Client: The target is a DUF1499 domain-containing protein from Bacillota: MVAKNQTQPKHLGIDQGHLAELPSSPNAVSSQTSIDDKRVDPLPFIGEKEESMAAIKYILADYDNAEIKDEKNDYLHVVFTSPTLKFKDDVEFYFDEQHQRVDYRSSSRVGYSDMGVNQKRYEEIKEAYLKRKPS

The starting minibinder is: NPPPLTPAEREERELLLKEYNIYRKQYEAERARRGHGGYLTPEQMEEMREMLREAERRLRELSQ

Co-folded model of the target and the binder:
Amino acid sequence: MVAKNQTQPKHLGIDQGHLAELPSSPNAVSSQTSIDDKRVDPLPFIGEKEESMAAIKYILADYDNAEIKDEKNDYLHVVFTSPTLKFKDDVEFYFDEQHQRVDYRSSSRVGYSDMGVNQKRYEEIKEAYLKRKPS
Amino acid sequence: NPPPLTPAEREERELLLKEYNIYRKQYEAERARRGHGGYLTPEQMEEMREMLREAERRLRELSQ
């Protein structure tokens, strides 16, 4: 437990369509939470699952502080690192073919990061994503 | 006399001070709550304290 910020939480991932429940700390967000203050909208697919995933990965490439840590057929895990203290946020995308949506979860490992950064990051990614059109 | 900070060190100092102040205030608020609605476990509080202390050390190194 000494370096929780440096250790990937064990509960990350997707289990039968479900991303992990959010911690109690403020500023965490999820498209699957029942907590209104923390809920964000899932994103629609842009074309098929593969096109939607490619769009997300394209957007992530513009972030100097983002690293894709795990990629599966319908799932991405991304770590964002703060500029100086190196606090880490875990961001997850679940590409749900059955419901044709991209579910989202973002939370900080230690602390609750800079005031509302998880919500702001979601809004930035959403804005960039919704501007893309299938060719 | 110690050498002046490089431009990269000045930028590091500015970003570090900004980020340090945000998390120091968060840490102090959590400590003041003493279990009355705090969000951090004791282990998270200890790790945050260690990170803040390291930042303080670095800020002292970057002082003129």

Consultant: Every structure and outcome here comes from computation, with nothing measured in an assay.

Client: Could M48I+M51I boost binding to the target?

Consultant: Yes, it likely does. Both methionines, on the binder's second helix, lie against target Phe87. The isoleucines keep that contact, while Ile48 adds target Val110 and Ile51 adds Leu85. Stiffer, branched side chains may fit this hydrophobic patch better, though neither earns the credit alone. This variant becomes the parent, the design we build on.

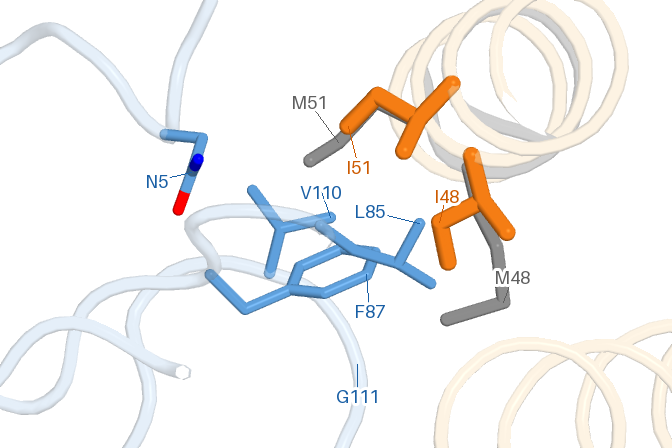
M48I+M51I near target Leu85, Phe87 and Val110, with old side chains gray, new ones orange and target residues blue. Dashes in these pictures mark polar contacts in a single prediction; a bond that most other predictions lack is treated as absent in the text.

Client: In a word or two, what does Y23F+E47S do to binding?

Consultant: Steep decline, as predicted, with no reliable bound structure. In the parent, first-helix Tyr23 rests against target Leu85 and Phe87. Second-helix Glu47 touches target Ala3 and Lys4 and hydrogen-bonds to the backbone of Lys4 and Asn5. Serine is probably too short for those bonds, but tyrosine's lost hydroxyl could also matter. Both mutations are dropped.

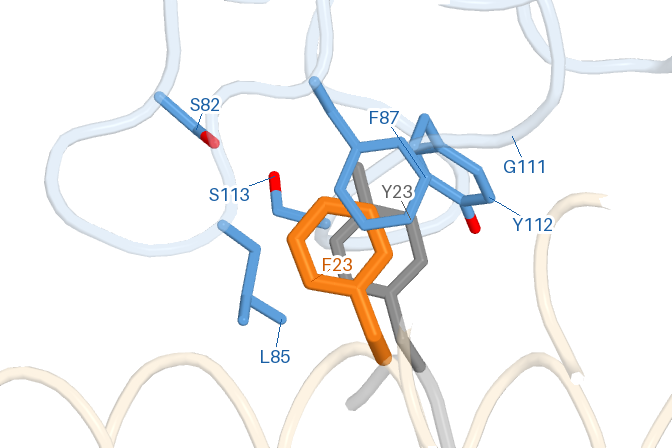
Y23F beside target Leu85, Phe87 and Ser113.

Client: Does R53E bind more strongly than the parent?

Consultant: No, predicted binding about matches it. Neither residue at this second-helix position makes a lasting target contact, which may be why reversing the charge is tolerated. Arg53 stays.

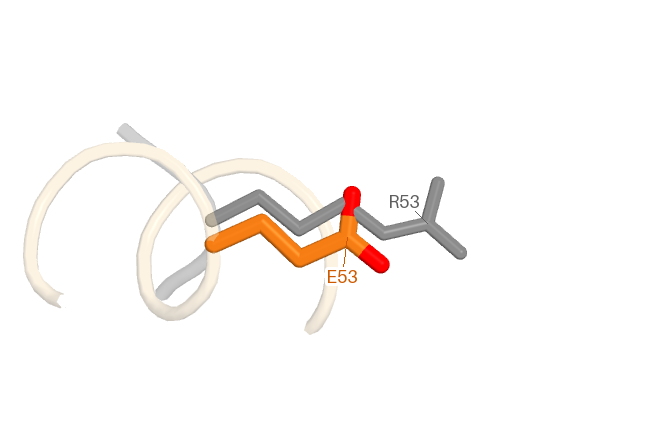
R53E, with no target residue near enough to draw.

Client: How would you summarise Q26Y+E47S?

Consultant: Greatly reduced binding is predicted, and the complex is too uncertain to read. The parent's first-helix Gln26 lies along target Gly111 and Tyr112, hydrogen-bonding to the latter's backbone. A bulky ring might disrupt that, although E47S is common to both large losses so far. The parent stands.

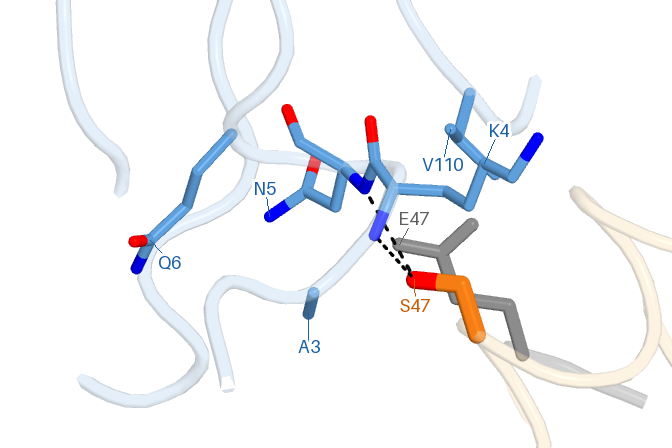
E47S near target Ala3, Lys4 and Asn5.

Client: If the parent acquires I22F+E47I, which way does binding move?

Consultant: Far downward, most likely. On the first helix, Ile22 only grazes target Ser113, whereas Phe22 reaches Tyr112, Ser113 and Asp114. But Ile47 touches target Val110 in place of Ala3 and Lys4, and its side chain cannot hydrogen-bond. Binder Glu43 also leaves target Met1. I infer that the added contacts cannot replace the polar anchor. Neither mutation is kept.

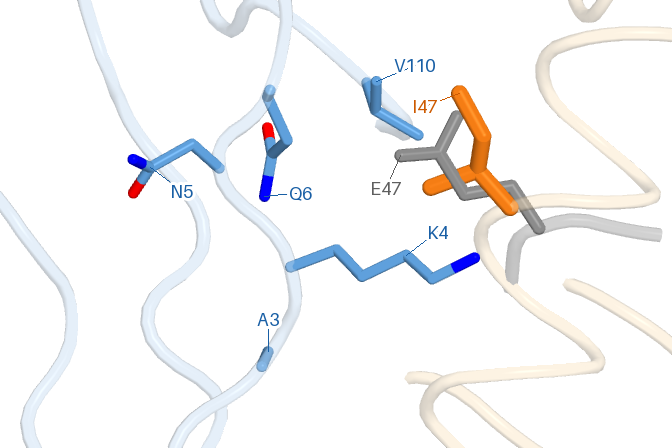
E47I among target Ala3, Lys4, Asn5 and Val110.

Client: Could L40Y+I51L strengthen binding?

Consultant: No, it likely weakens it greatly, leaving no dependable pose. Binder Leu40, in the loop between the helices, has no consistent contact in the parent, while Ile51 sits against target Leu85 and Phe87. Leucine's different branching may fit poorly, or the loop may not accommodate tyrosine. We keep the parent.

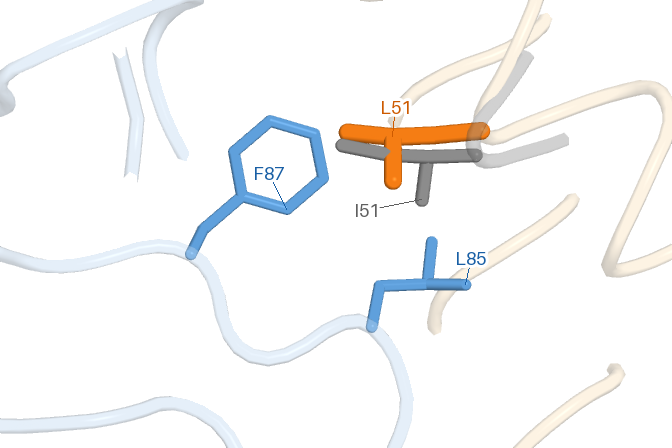
I51L next to target Leu85 and Phe87.

Client: Can you describe the effect of I22A?

Consultant: Improvement, according to the prediction. Where Ile22 skims target Ser113, Ala22 meets Met115. Binder Gln26 shifts onto Ser113, giving up Gly111 and its bond to the Tyr112 backbone. Binder Glu47 gains target Val110 and Ile48 gains Gly111, while Glu43 loses Met1. A small side chain may let the helix settle differently against this target loop. This is the new parent.

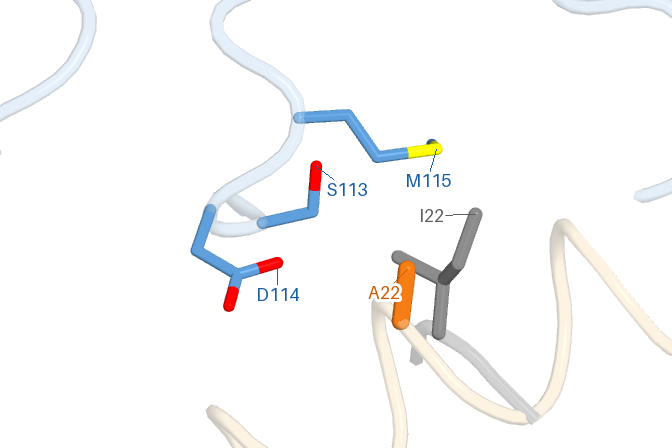
I22A alongside target Ser113, Asp114 and Met115.

Client: Does R33L+A55G bring stronger binding?

Consultant: Yes, stronger binding is predicted. First-helix Arg33 brushes target Tyr112, and Leu33 has no regular contact. On the second helix, Ala55 and Gly55 both just reach target Leu85. Binder Leu16 gains Leu85, but Tyr23 loses Leu85 and Gly111, and Ile48 loses Phe87. These contacts do not explain the gain. Both mutations carry forward.

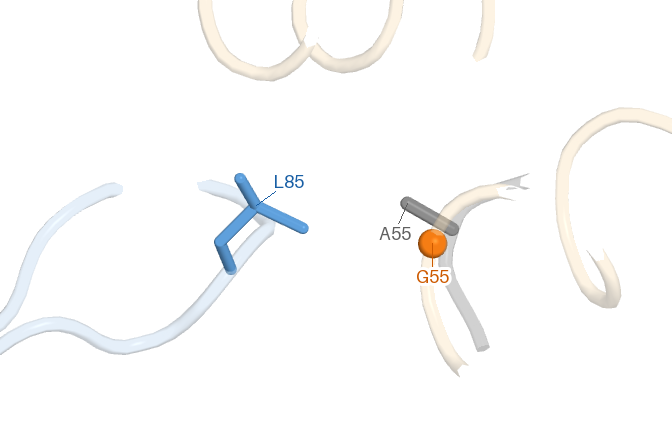
A55G near target Leu85.

Client: What is your summary of L52Y?

Consultant: Sharply reduced binding is expected, with no trustworthy complex. Binder Leu52, on the second helix, has only a glancing contact with target Leu85. Tyrosine may crowd that spot or disturb how the binder's helices fit together. Leu52 remains.

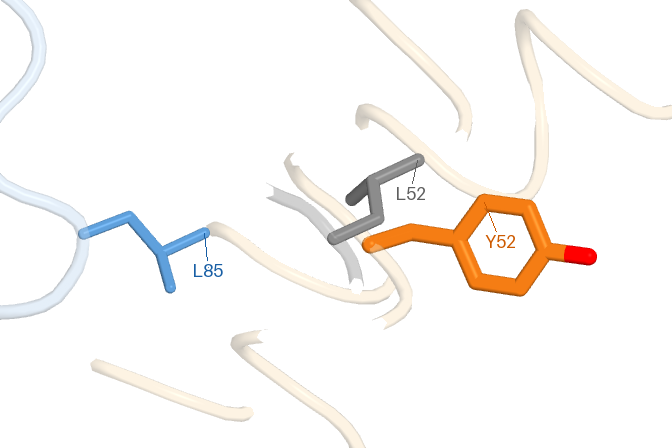
L52Y beside target Leu85.

Client: Where would binding go with E19R?

Consultant: Steeply downward, most likely, and no convincing pose emerges. First-helix Glu19 hydrogen-bonds to target Ser82 and Thr84 and to the backbone of Thr84 and Leu85, while touching Pro83 and Leu85. A carboxylate can accept bonds from hydroxyls and backbone NH groups together. Arginine, a longer, positive donor, presumably cannot take that role. Glu19 stays.

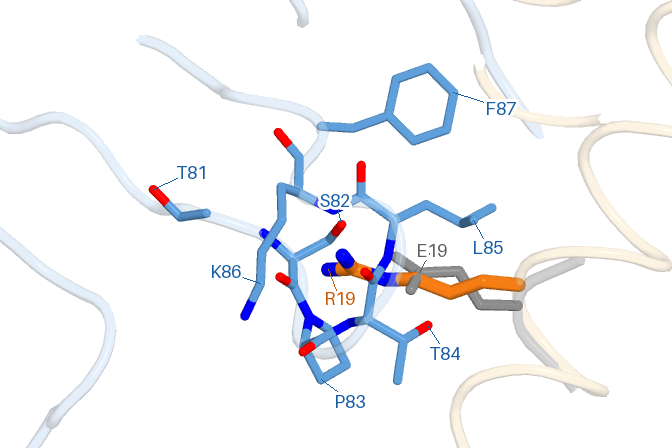
E19R laid onto the parent's pose, near target Ser82, Pro83, Thr84 and Leu85.

Client: Could K18I+E19L improve binding?

Consultant: No, a large loss is likely, again without a credible structure. The binder's Lys18 only skirts target Met115, whereas Leu19 forfeits the glutamate's side-chain hydrogen bonds. Along with the arginine result, that suggests the target loop needs an acceptor here, though K18I may contribute. Both are discarded.

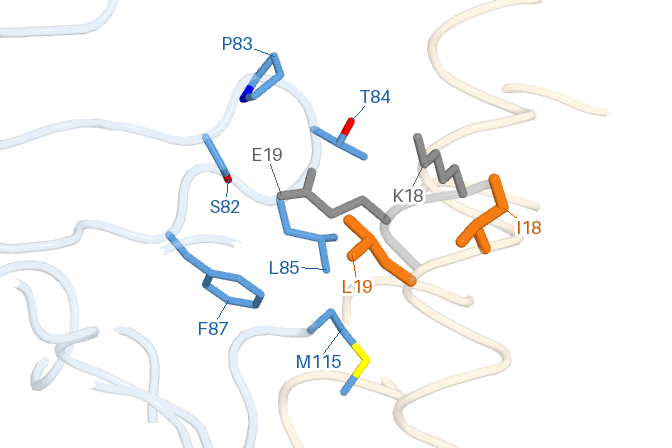
K18I+E19L with target Ser82, Thr84, Leu85 and Met115.

Client: What is your brief verdict on E47D?

Consultant: Severe decline in predicted binding, with the pose unresolved. This step isolates binder position 47. Aspartate keeps the charge but is one carbon shorter, so it probably cannot reach the backbone of target Lys4 and Asn5 as glutamate does. We retain Glu47.

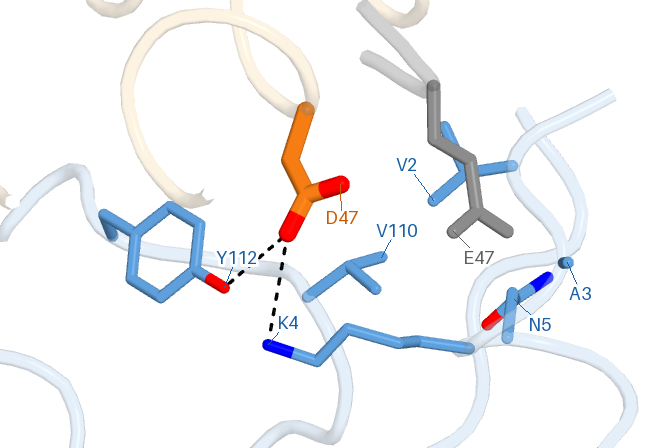
E47D near target Ala3, Lys4 and Asn5.

Client: Does L15M+E47Q outdo the parent?

Consultant: No, predicted binding weakens greatly. First-helix Met15 makes fuller contact with target Thr84 than Leu15 does, but Gln47 trades Ala3, Lys4 and the backbone bonds for Val110. Binder Tyr23 swaps target Met115 for Gly111, Glu19 loses Pro83, and Gln44 gains a bond to the Arg109 backbone. Glutamine has glutamate's length, so charge may matter too. The parent is unchanged.

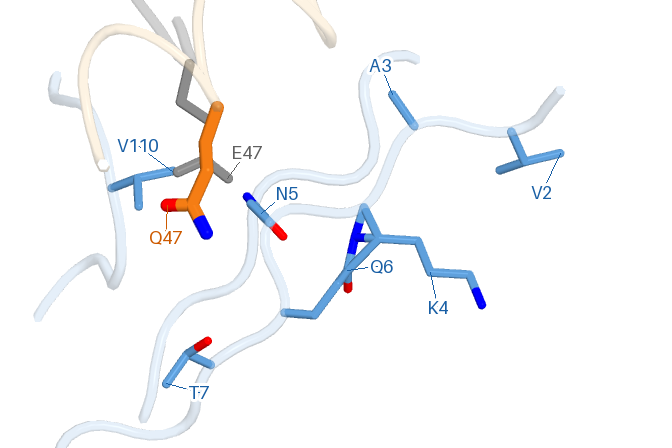
E47Q among target Ala3, Lys4, Asn5 and Val110.

Client: How would you sum up E46T+E47Q?

Consultant: Reduced binding is predicted, though less drastically. Second-helix Glu46 grazes target Met1, while Thr46 holds no contact. Gln47 again touches Val110 without the backbone bonds, and binder Gln44 loses Val110. The repeated loss of those bonds points toward E47Q, although it never appears alone. Neither mutation goes forward.

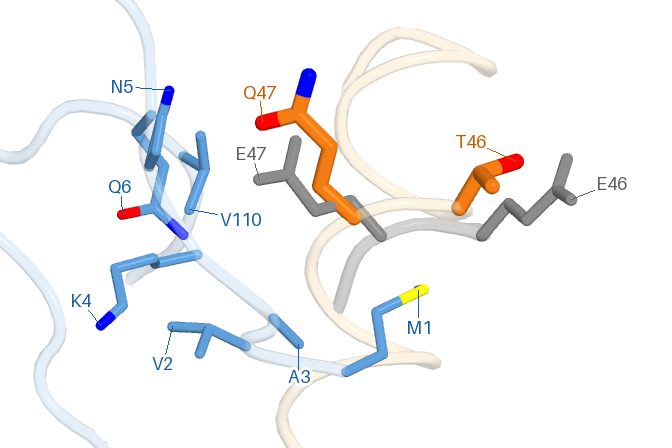
E46T+E47Q near target Met1, Lys4, Asn5 and Val110.

Client: Which direction would binding take with E46K?

Consultant: Probably nowhere; it stays about flat. Binder Lys46 lies more fully against target Met1, and Lys18 picks up Met115, but these contacts seem to add little. Unlike its neighbour, position 46 appears not to need an acid. The parent keeps Glu46.

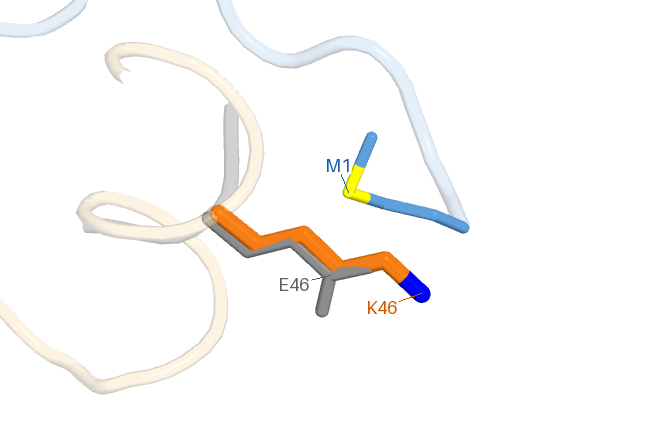
E46K beside target Met1.

Client: Could L16Y+A22V tighten binding?

Consultant: No, it likely loosens it considerably. First-helix Tyr16 keeps leucine's contacts with target Thr84 and Leu85 and adds a bond to the Thr84 backbone. Val22, like alanine, touches target Met115. Binder Gln26 regains Gly111 and its Tyr112 backbone bond, but Tyr23 loses Tyr112 and Met115, and Lys25 loses its salt bridge to target Asp114. Gln26 behaves as it does with Ile22, so bulk at 22 may be responsible, though Tyr16 could be too. Both are rejected.

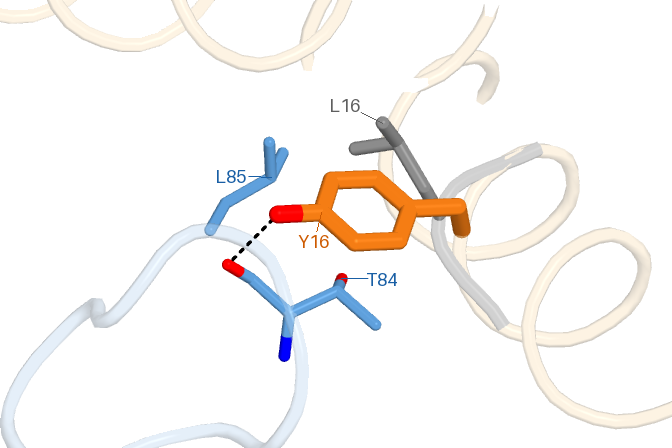
L16Y next to target Thr84 and Leu85.

Client: In a word or two, what about L15N+L52M?

Consultant: Major decline, the prediction says, with no clear bound arrangement. The binder's Leu15 and Leu52 only lightly touch target Thr84 and Leu85, respectively, so contacts explain little. These leucines might instead support the binder's own fold. Both stay.

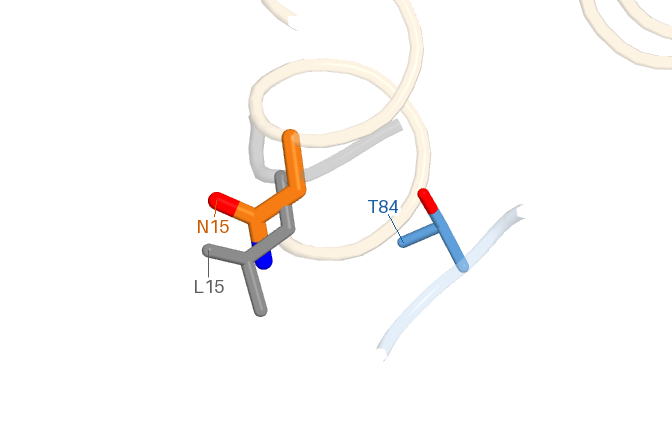
L15N near target Thr84.

Client: Does Y39W+Q44M give stronger binding?

Consultant: No, predicted binding is about level. In the binder's loop, Trp39 keeps tyrosine's contacts with target Ser24, Ser25, Pro26 and Tyr112, adding Val110 and a bond to the Ser24 backbone. Second-helix Met44 touches target Lys4 and Val110, as glutamine does. Binder Tyr23 regains Leu85 and Gly111, and Ile48 regains Phe87. More contact brings no evident benefit, so the parent stands.

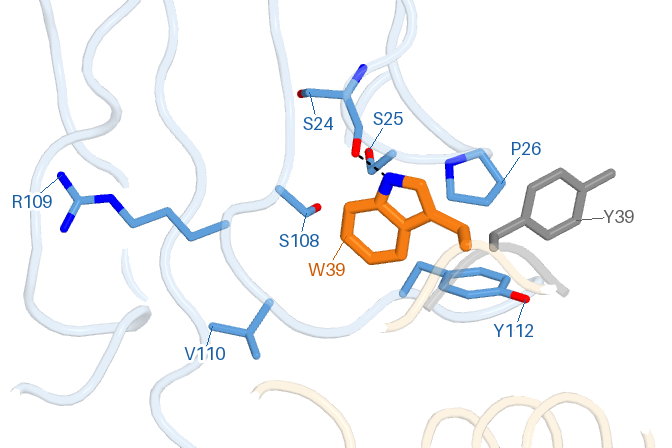
Y39W with target Ser24, Ser25, Pro26, Val110 and Tyr112.

Client: Which design comes out best?

Consultant: The one carrying I22A+R33L+M48I+M51I+A55G, predicted to bind far better than the start, with a confidently modelled interface: NPPPLTPAEREERELLLKEYNAYRKQYEAERALRGHGGYLTPEQMEEIREILREGERRLRELSQ

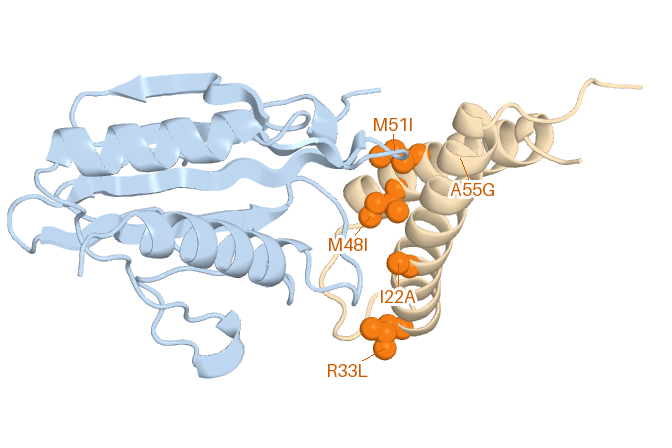
The final complex, with the target pale blue, the binder pale orange and side chains that differ from the start as orange spheres.

Client: What does this target want from a binder?

Consultant: The predictions favor two glutamate anchors: binder Glu19 at the target's Ser82 to Leu85 stretch, and Glu47 at the backbone of Lys4 and Asn5. Every variant replacing either is predicted to bind worse, even with aspartate or glutamine at 47.

They also favor hydrophobic side chains against target Leu85, Phe87 and Val110, supplied by binder Leu16 and the isoleucine pair at 48 and 51, and a small alanine at 22 beside target Met115. Binder Tyr23, Gln26, Glu30 and Leu40 gather around target Tyr112, with Glu30 hydrogen-bonding to it, while Lys25 pairs with target Asp114. An aromatic ring at 39 covers target Ser24 to Pro26. Leu33 and Gly55 help as a pair, for unclear reasons.

Binder positions 46 and 53 tolerate charge reversal. The predictions argue against bulk at 22, replacing Leu52, and giving up either anchor for extra contact elsewhere.